# Nanobody substitutions against a DUF7673 family protein

The target, a DUF7673 family protein from Comamonadaceae, posed a problem of mixed chemistry. Its site placed hydrophobic side chains from helices and a loop beside an acid, a base and exposed backbone. A binder had to cover the greasy surface while accommodating the polar groups around it. All structures and binding effects described here were computed, and none was measured.

Target sequence: MRPWHPTAEQLDALAKLWQLGQGDSSGEKAAAKLLLGLYNGRRFPFDLTDLRLLDEANLARALLVLEMDARPRQEVHELLGMIFQHPRGHFGDEFEWRAYELRLKGRTKKAFLPERARLCPVERV

Starting nanobody (VHH) sequence: EVQLVESGGGVVQPGGSLRLSCVASRIDFRLFIAAWYRQTPGNQRDWLATIYGGGITQYADSVKGRFTVSRDNAKNTVYLQMNSLRPEDTALYYCRDTLRDYWGQGTLVTVSS

A model of the two together, with the target as the first chain:
Amino acid sequence: MRPWHPTAEQLDALAKLWQLGQGDSSGEKAAAKLLLGLYNGRRFPFDLTDLRLLDEANLARALLVLEMDARPRQEVHELLGMIFQHPRGHFGDEFEWRAYELRLKGRTKKAFLPERARLCPVERV
Amino acid sequence: EVQLVESGGGVVQPGGSLRLSCVASRIDFRLFIAAWYRQTPGNQRDWLATIYGGGITQYADSVKGRFTVSRDNAKNTVYLQMNSLRPEDTALYYCRDTLRDYWGQGTLVTVSS
């Protein structure tokens, strides 16, 4: 048996929360900030009351992802790289760029800015 | 917008095999999370299998071991290989873009003597 892999529901929830987190509404930003907190909780602490901004379906997804990441064998940015076939195998630059867009503490280094182009789900090639 | 076109359906005898294809266009295929469903008259669509951009696959218990989902990124195509077909596999088979909730038109599979 291979080591633990997330359940189908957990992977689906992560993918959908990532997609949701690319928008600009309060609930969409809450999804982005949740995933940033899982990516690096010291640099991007998450305000638990922001879960109140999610509708019921996305709250259920958030709870699945929290359960998935409570005892991780792989990080959320690595799982997203597998889900979306990222060229470098992880979404680290995408998380750093999103934190920059949201003006969160733990500022994105300038070296990440040129690499962000065309990694968004809307455009790649 | 995303377009999904299924093909490969047909009539096959019990115990036979078919391979269904789903060609996706107007999408970055690496962001395409594809799922296969089937539907019989009067019933809801049943989930069968999912394949992620990175190649992870998941299957419903009812088809595990008989059906295999795969992808060919060069052809923007996802496949469903169906082996050991049974009469109860007779259905309209759909490809779905899971993230954007788009569906293809479906391709009919009939398993009959």

Residues were numbered sequentially along each chain, without an antibody numbering scheme. In the starting model, binder CDR1 lay against target Ile83, Phe84 and Gln85. CDR2 covered target Ala8 and Leu11 and made backbone hydrogen bonds with Met82 and Ile83, while CDR3 reached target Ala15, Lys16 and Phe84. Each mutant was built on the running best, initially the starting design, and compared with it.

## I56Q

In terms of predicted binding, I56Q was a step backward from the running best. Binder Ile56, in CDR2, had packed against target Leu11 and Met82, and the glutamine mutant could not be placed reliably. A polar amide was probably a poor cover for those two hydrophobic side chains.

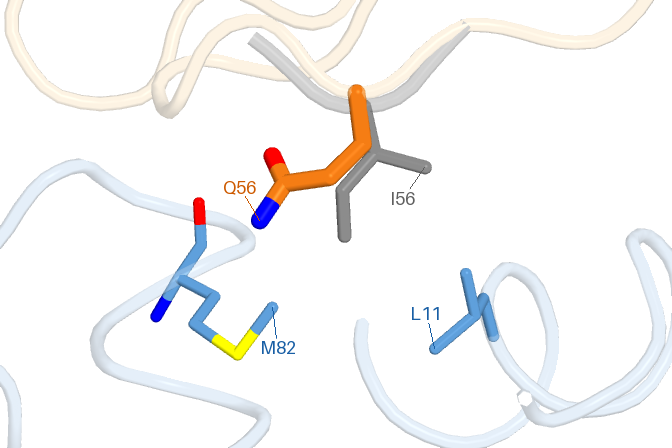
I56Q laid onto the earlier pose beside target Leu11 and Met82, with the old side chain gray, the new one orange and target residues blue. In every panel, a dashed line is a polar contact in that particular model; the text counts only contacts that most of the models share.

## L31V + G53L

The L31V + G53L mutant had lower predicted affinity than the running best. Binder Leu31 in CDR1 had rested on target Phe84 and Pro121, and Gly53 in CDR2 had made a backbone hydrogen bond with target Ile83. No dependable pose emerged. Valine may have shortened the reach of CDR1, or leucine may have crowded the backbone contact, but the two effects could not be separated.

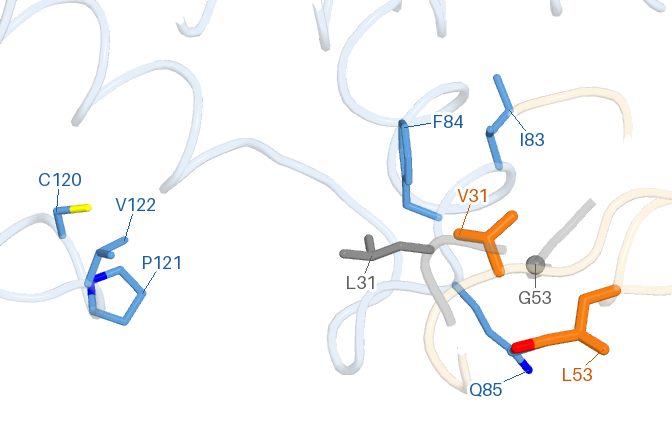
L31V + G53L near target Ile83, Phe84, Gln85 and Pro121.

## T98D

The computed consequence of T98D was weakened binding. Binder Thr98, in CDR3, had only grazed target Asp12 and Lys16, and the mutant's placement was uncertain. Repulsion between the new carboxylate and Asp12 may have outweighed any attraction to Lys16.

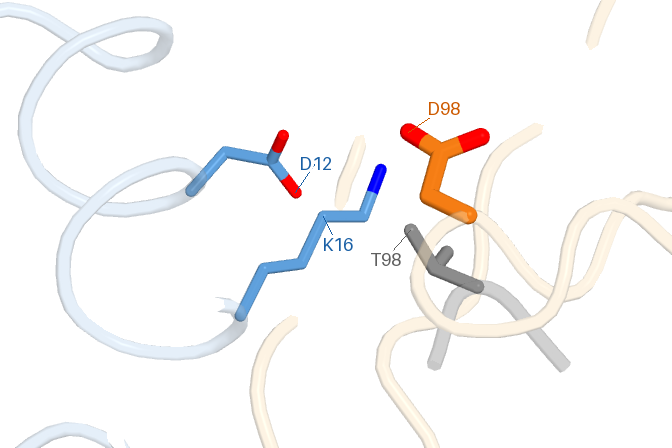
T98D beside target Asp12 and Lys16.

## Q58A

With Q58A on the binder, predicted affinity increased greatly relative to the running best. Gln58 in CDR2 had packed against target Ala8, which the alanine merely brushed. Elsewhere, binder Tyr52 gained a hydrogen bond to target Asp12, and Thr98 settled against the same residue. Removing the long side chain probably let the binder sit closer to this helix. Q58A was carried forward.

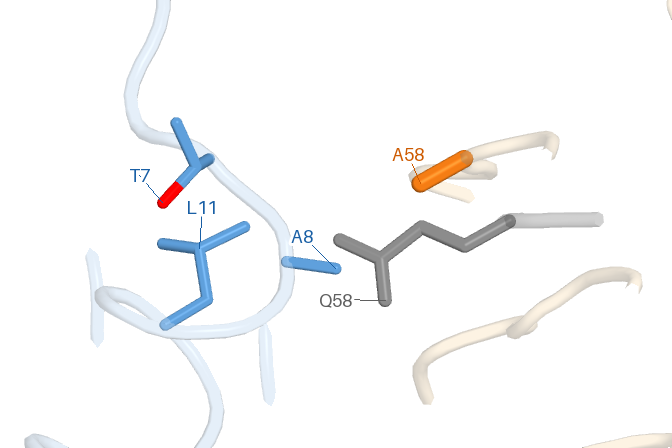
Q58A beside target Thr7, Ala8 and Leu11.

## R96E

For the binder in complex with the target, R96E was predicted to be a strongly affinity-reducing change. Binder Arg96, in CDR3, had sat near the like charge of target Lys16, so charge reversal might have been expected to help. Glu96, however, made no stable contact with the target, although binder Arg30 gained packing on target Gln85. These contacts did not explain the loss.

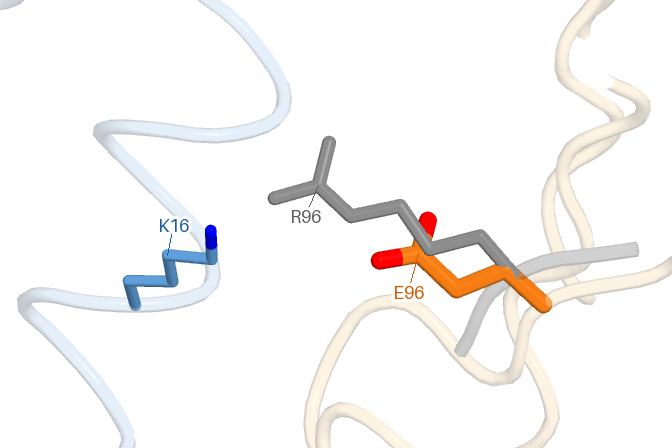
R96E near target Lys16.

## R96W

Modelled binding after R96W was far worse than that of the running best. Tryptophan also removed the positive charge near target Lys16, but gave no trustworthy pose. Since both an acid and an aromatic residue did badly, binder Arg96 may have had a structural role, perhaps supporting CDR3, that outweighed the repulsion.

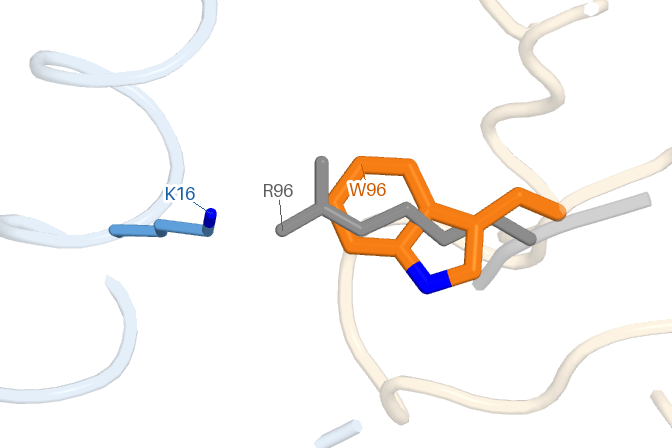
R96W near target Lys16.

## I33L

I33L was a step backward in predicted binding. At this CDR1 position, leucine packed on target Ile83 and Phe84 just as isoleucine had, but binder Thr98 lost its packing on target Asp12. The two isomers differ in branching, which suggested that shape mattered here as well as hydrophobicity.

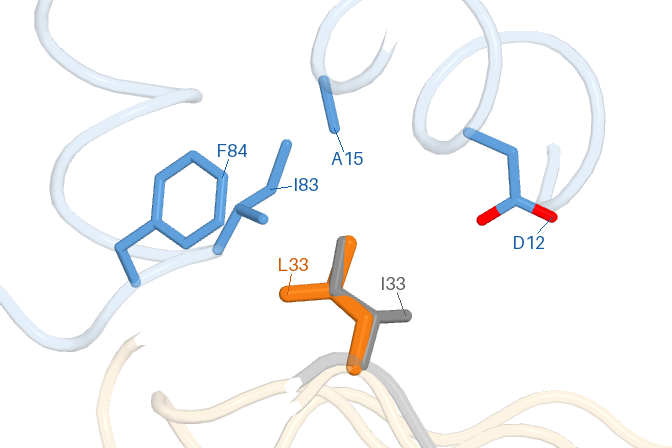
I33L among target Asp12, Ala15, Ile83 and Phe84.

## G53S

Predicted target affinity for G53S was far lower than for the running best. Binder Gly53 had paired its backbone with that of target Ile83, and the serine mutant could not be positioned with confidence. Even a small side chain may have obstructed this close approach or disfavored a conformation open to glycine. Either would also fit the earlier mutant containing G53L.

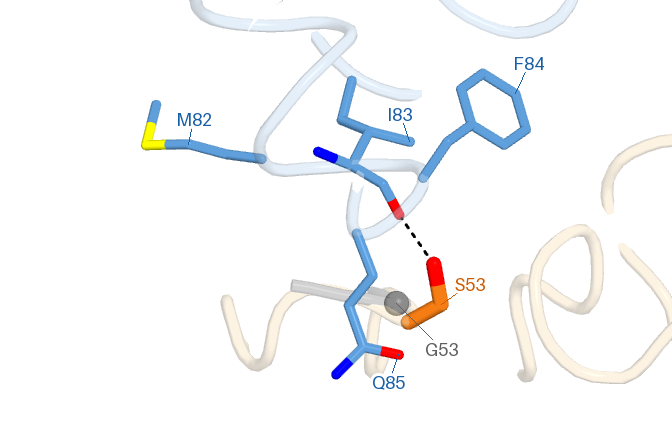
G53S beside target Met82, Ile83, Phe84 and Gln85.

## G54N

G54N was computed to weaken binding greatly. Binder Gly54, also in CDR2, had made a backbone hydrogen bond with target Met82, whereas the mutant's binding mode was unresolved. Asparagine can often replace glycine in a turn, so its bulk against the target was a plausible cause.

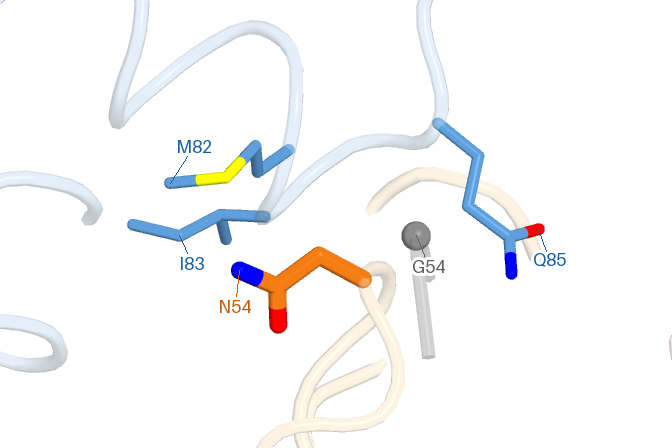
G54N beside target Met82, Ile83 and Gln85.

## T98N

With T98N, predicted affinity increased relative to the running best. Binder Thr98 had simply packed on target Asp12, whereas Asn98 hydrogen-bonded to it and made a backbone hydrogen bond to target Lys16. Binder Leu99 gained its own backbone bond to Lys16, and the close approach between Arg96 and that lysine disappeared. Unlike the similarly sized aspartate, a neutral amide can donate a hydrogen bond to Asp12, which probably explained their different outcomes. T98N was kept alongside Q58A.

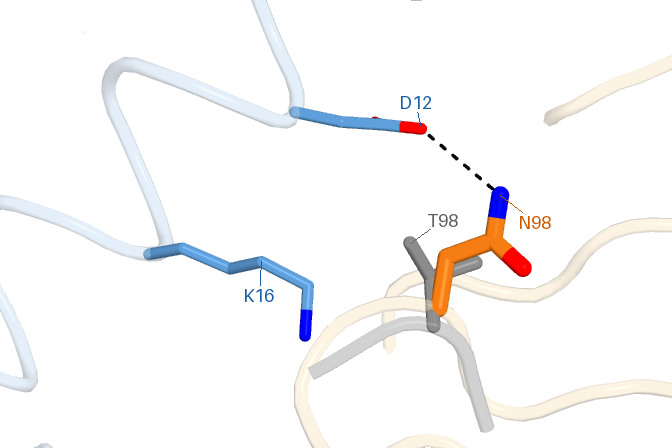
T98N beside target Asp12 and Lys16.

## A34G + R100F

In the modelled complex, A34G + R100F was an affinity-enhancing change. Binder position 34, in CDR1, had no lasting target contact as either residue. In CDR3, the salt bridge from Arg100 to target Glu123 gave way to Phe100 packing on target Gln19. Further packing appeared between binder Arg30 and target Leu119, binder Tyr52 and target Asp12, and binder Ile56 and target Leu11. This suggested a closer overall fit, though neither substitution could be credited alone. Both were carried forward.

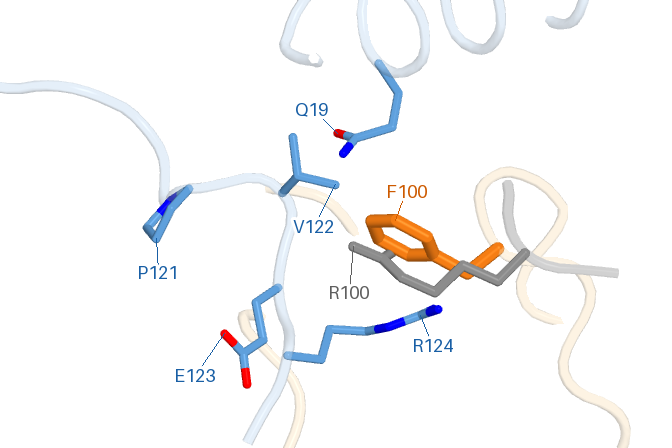
R100F with target Gln19, Pro121, Glu123 and Arg124.

## Y52I

Binding after Y52I was predicted to be worse than that of the running best. Binder Tyr52, in CDR2, had packed on target Leu11, Asp12 and Ile83 and hydrogen-bonded to Asp12 and the backbone of Ala8. Isoleucine retained only the Ile83 contact, and the binder adopted a different pose. The ring and hydroxyl together had apparently anchored it across the hydrophobic and polar parts of the site.

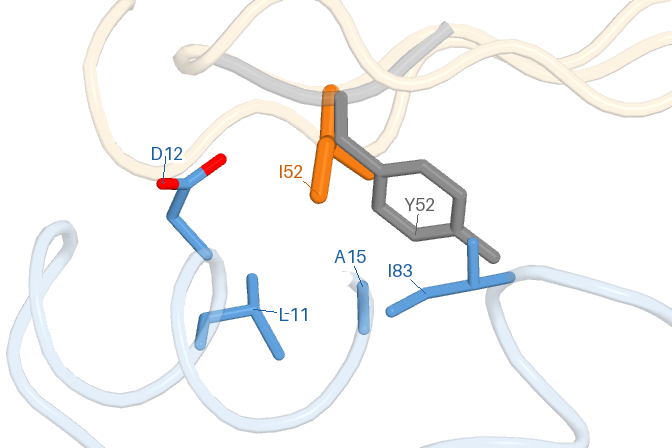
Y52I with the old binder laid onto the new pose, near target Leu11, Asp12, Ala15 and Ile83.

## N98K + F100D

In predicted binding, N98K + F100D fell behind the running best. Binder Lys98 replaced the hydrogen bond to target Asp12 with a salt bridge and kept the backbone bond to Lys16. Asp100 hydrogen-bonded to target Gln19, where phenylalanine had packed. Meanwhile, binder Trp47 lost its packing on target Ala8, and Tyr52 its packing on Asp12. The new polar contacts may not have repaid the lost packing and the cost of desolvating two charges, but neither substitution was tested alone.

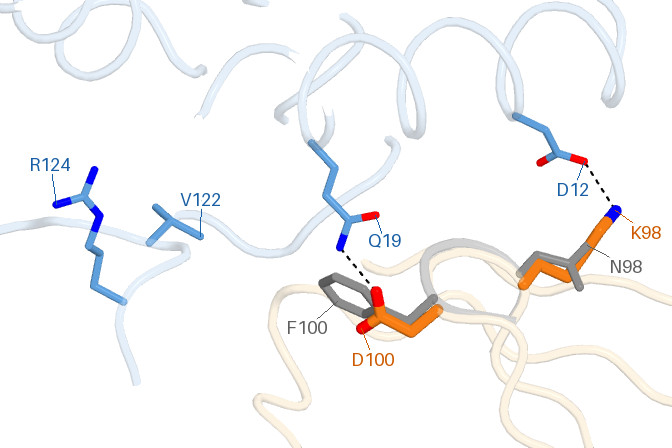
N98K + F100D near target Asp12, Gln19, Val122 and Arg124.

## R30D

The R30D mutant showed far lower computed affinity than the running best. Like Arg30 in binder CDR1, aspartate packed on target Gln85 and paired with its backbone, but it did not reach target Leu119. Binder Tyr52 also lost packing on target Asp12, as did Ile56 on target Leu11. The shorter side chain, the reversed charge or both may have loosened the wider interface.

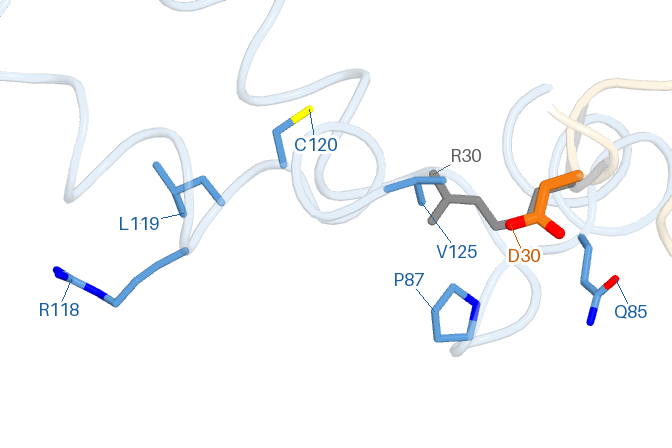
R30D near target Gln85, Pro87, Arg118 and Leu119.

## L99H

The predicted consequence of L99H was greatly weakened binding. Binder Leu99, in CDR3, had nestled among target Ala15, Lys16, Gln19 and Phe84, with a backbone hydrogen bond to Lys16. The histidine mutant yielded no reliable complex. A flat, polar ring probably fitted this largely nonpolar recess poorly.

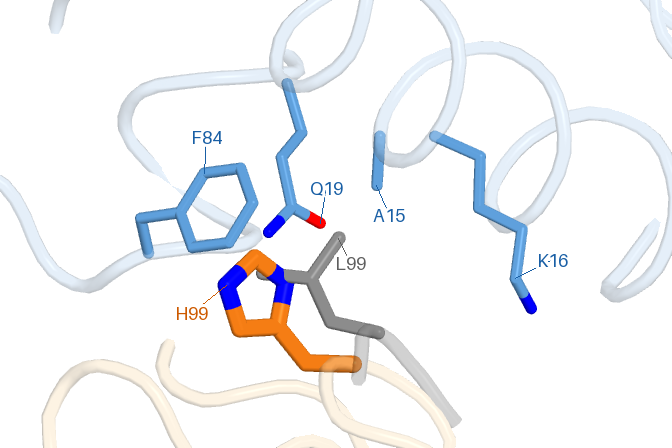
L99H among target Ala15, Lys16, Gln19 and Phe84.

## G55S

With G55S, modelled affinity decreased relative to the running best. Binder Gly55, in CDR2, had skimmed target Met82, and serine made no persistent contact. Binder Arg30 lost both its backbone bond and its packing with target Gln85, and Ile56 lost target Leu11. The effect seemed indirect, perhaps arising from an altered CDR2 turn.

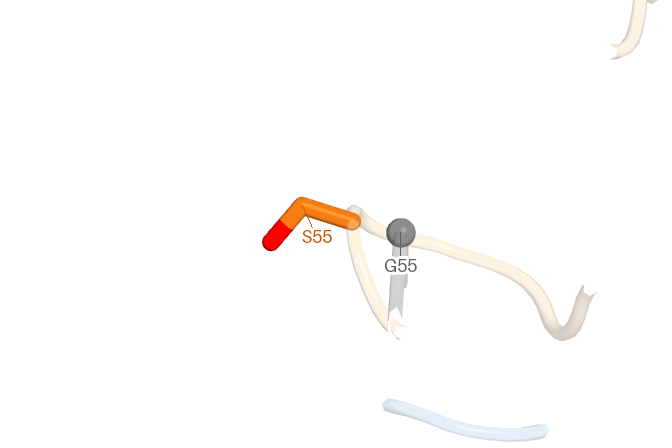
G55S, with no target residue close enough to be drawn.

## The overall best design

The best design carried A34G + Q58A + T98N + R100F. Its predicted binding was far better than that of the starting design, and its interface was modelled with confidence.

Final sequence: EVQLVESGGGVVQPGGSLRLSCVASRIDFRLFIGAWYRQTPGNQRDWLATIYGGGITAYADSVKGRFTVSRDNAKNTVYLQMNSLRPEDTALYYCRDNLFDYWGQGTLVTVSS

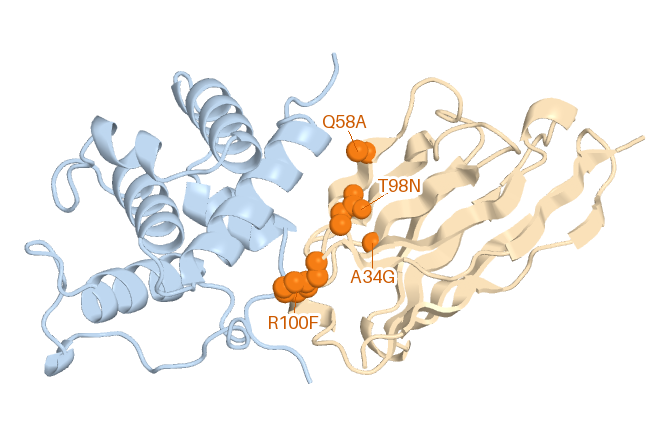
The final complex, with the target pale blue, the binder pale orange and side chains that differ from the start as orange spheres.

## What this target wanted from a binder

The predictions favored well-fitted hydrophobic side chains at the center: binder Ile33 on target Ile83 and Phe84, Ile56 on target Leu11 and Met82, and Leu99 between target Ala15 and Phe84. They also favored glycines at binder positions 53 to 55, the first two pairing with the target backbone, and a small residue at 58 beside target Ala8.

Target Asp12 was best served by neutral hydrogen-bond donors, binder Tyr52 and Asn98. Target Lys16 bonded to the CDR3 backbone and formed a salt bridge with binder Asp101. At the rim, the favored design kept binder Arg30 and Leu31 against target Leu119, and placed Phe100, introduced together with Gly34, on target Gln19.

The predictions argued against polar replacements at binder positions 56 and 99, side chains on the CDR2 glycines, acids at 30 and 98, and changing Ile33 to leucine or Tyr52 to isoleucine. They also favored retaining Arg96, despite its early proximity to a like charge.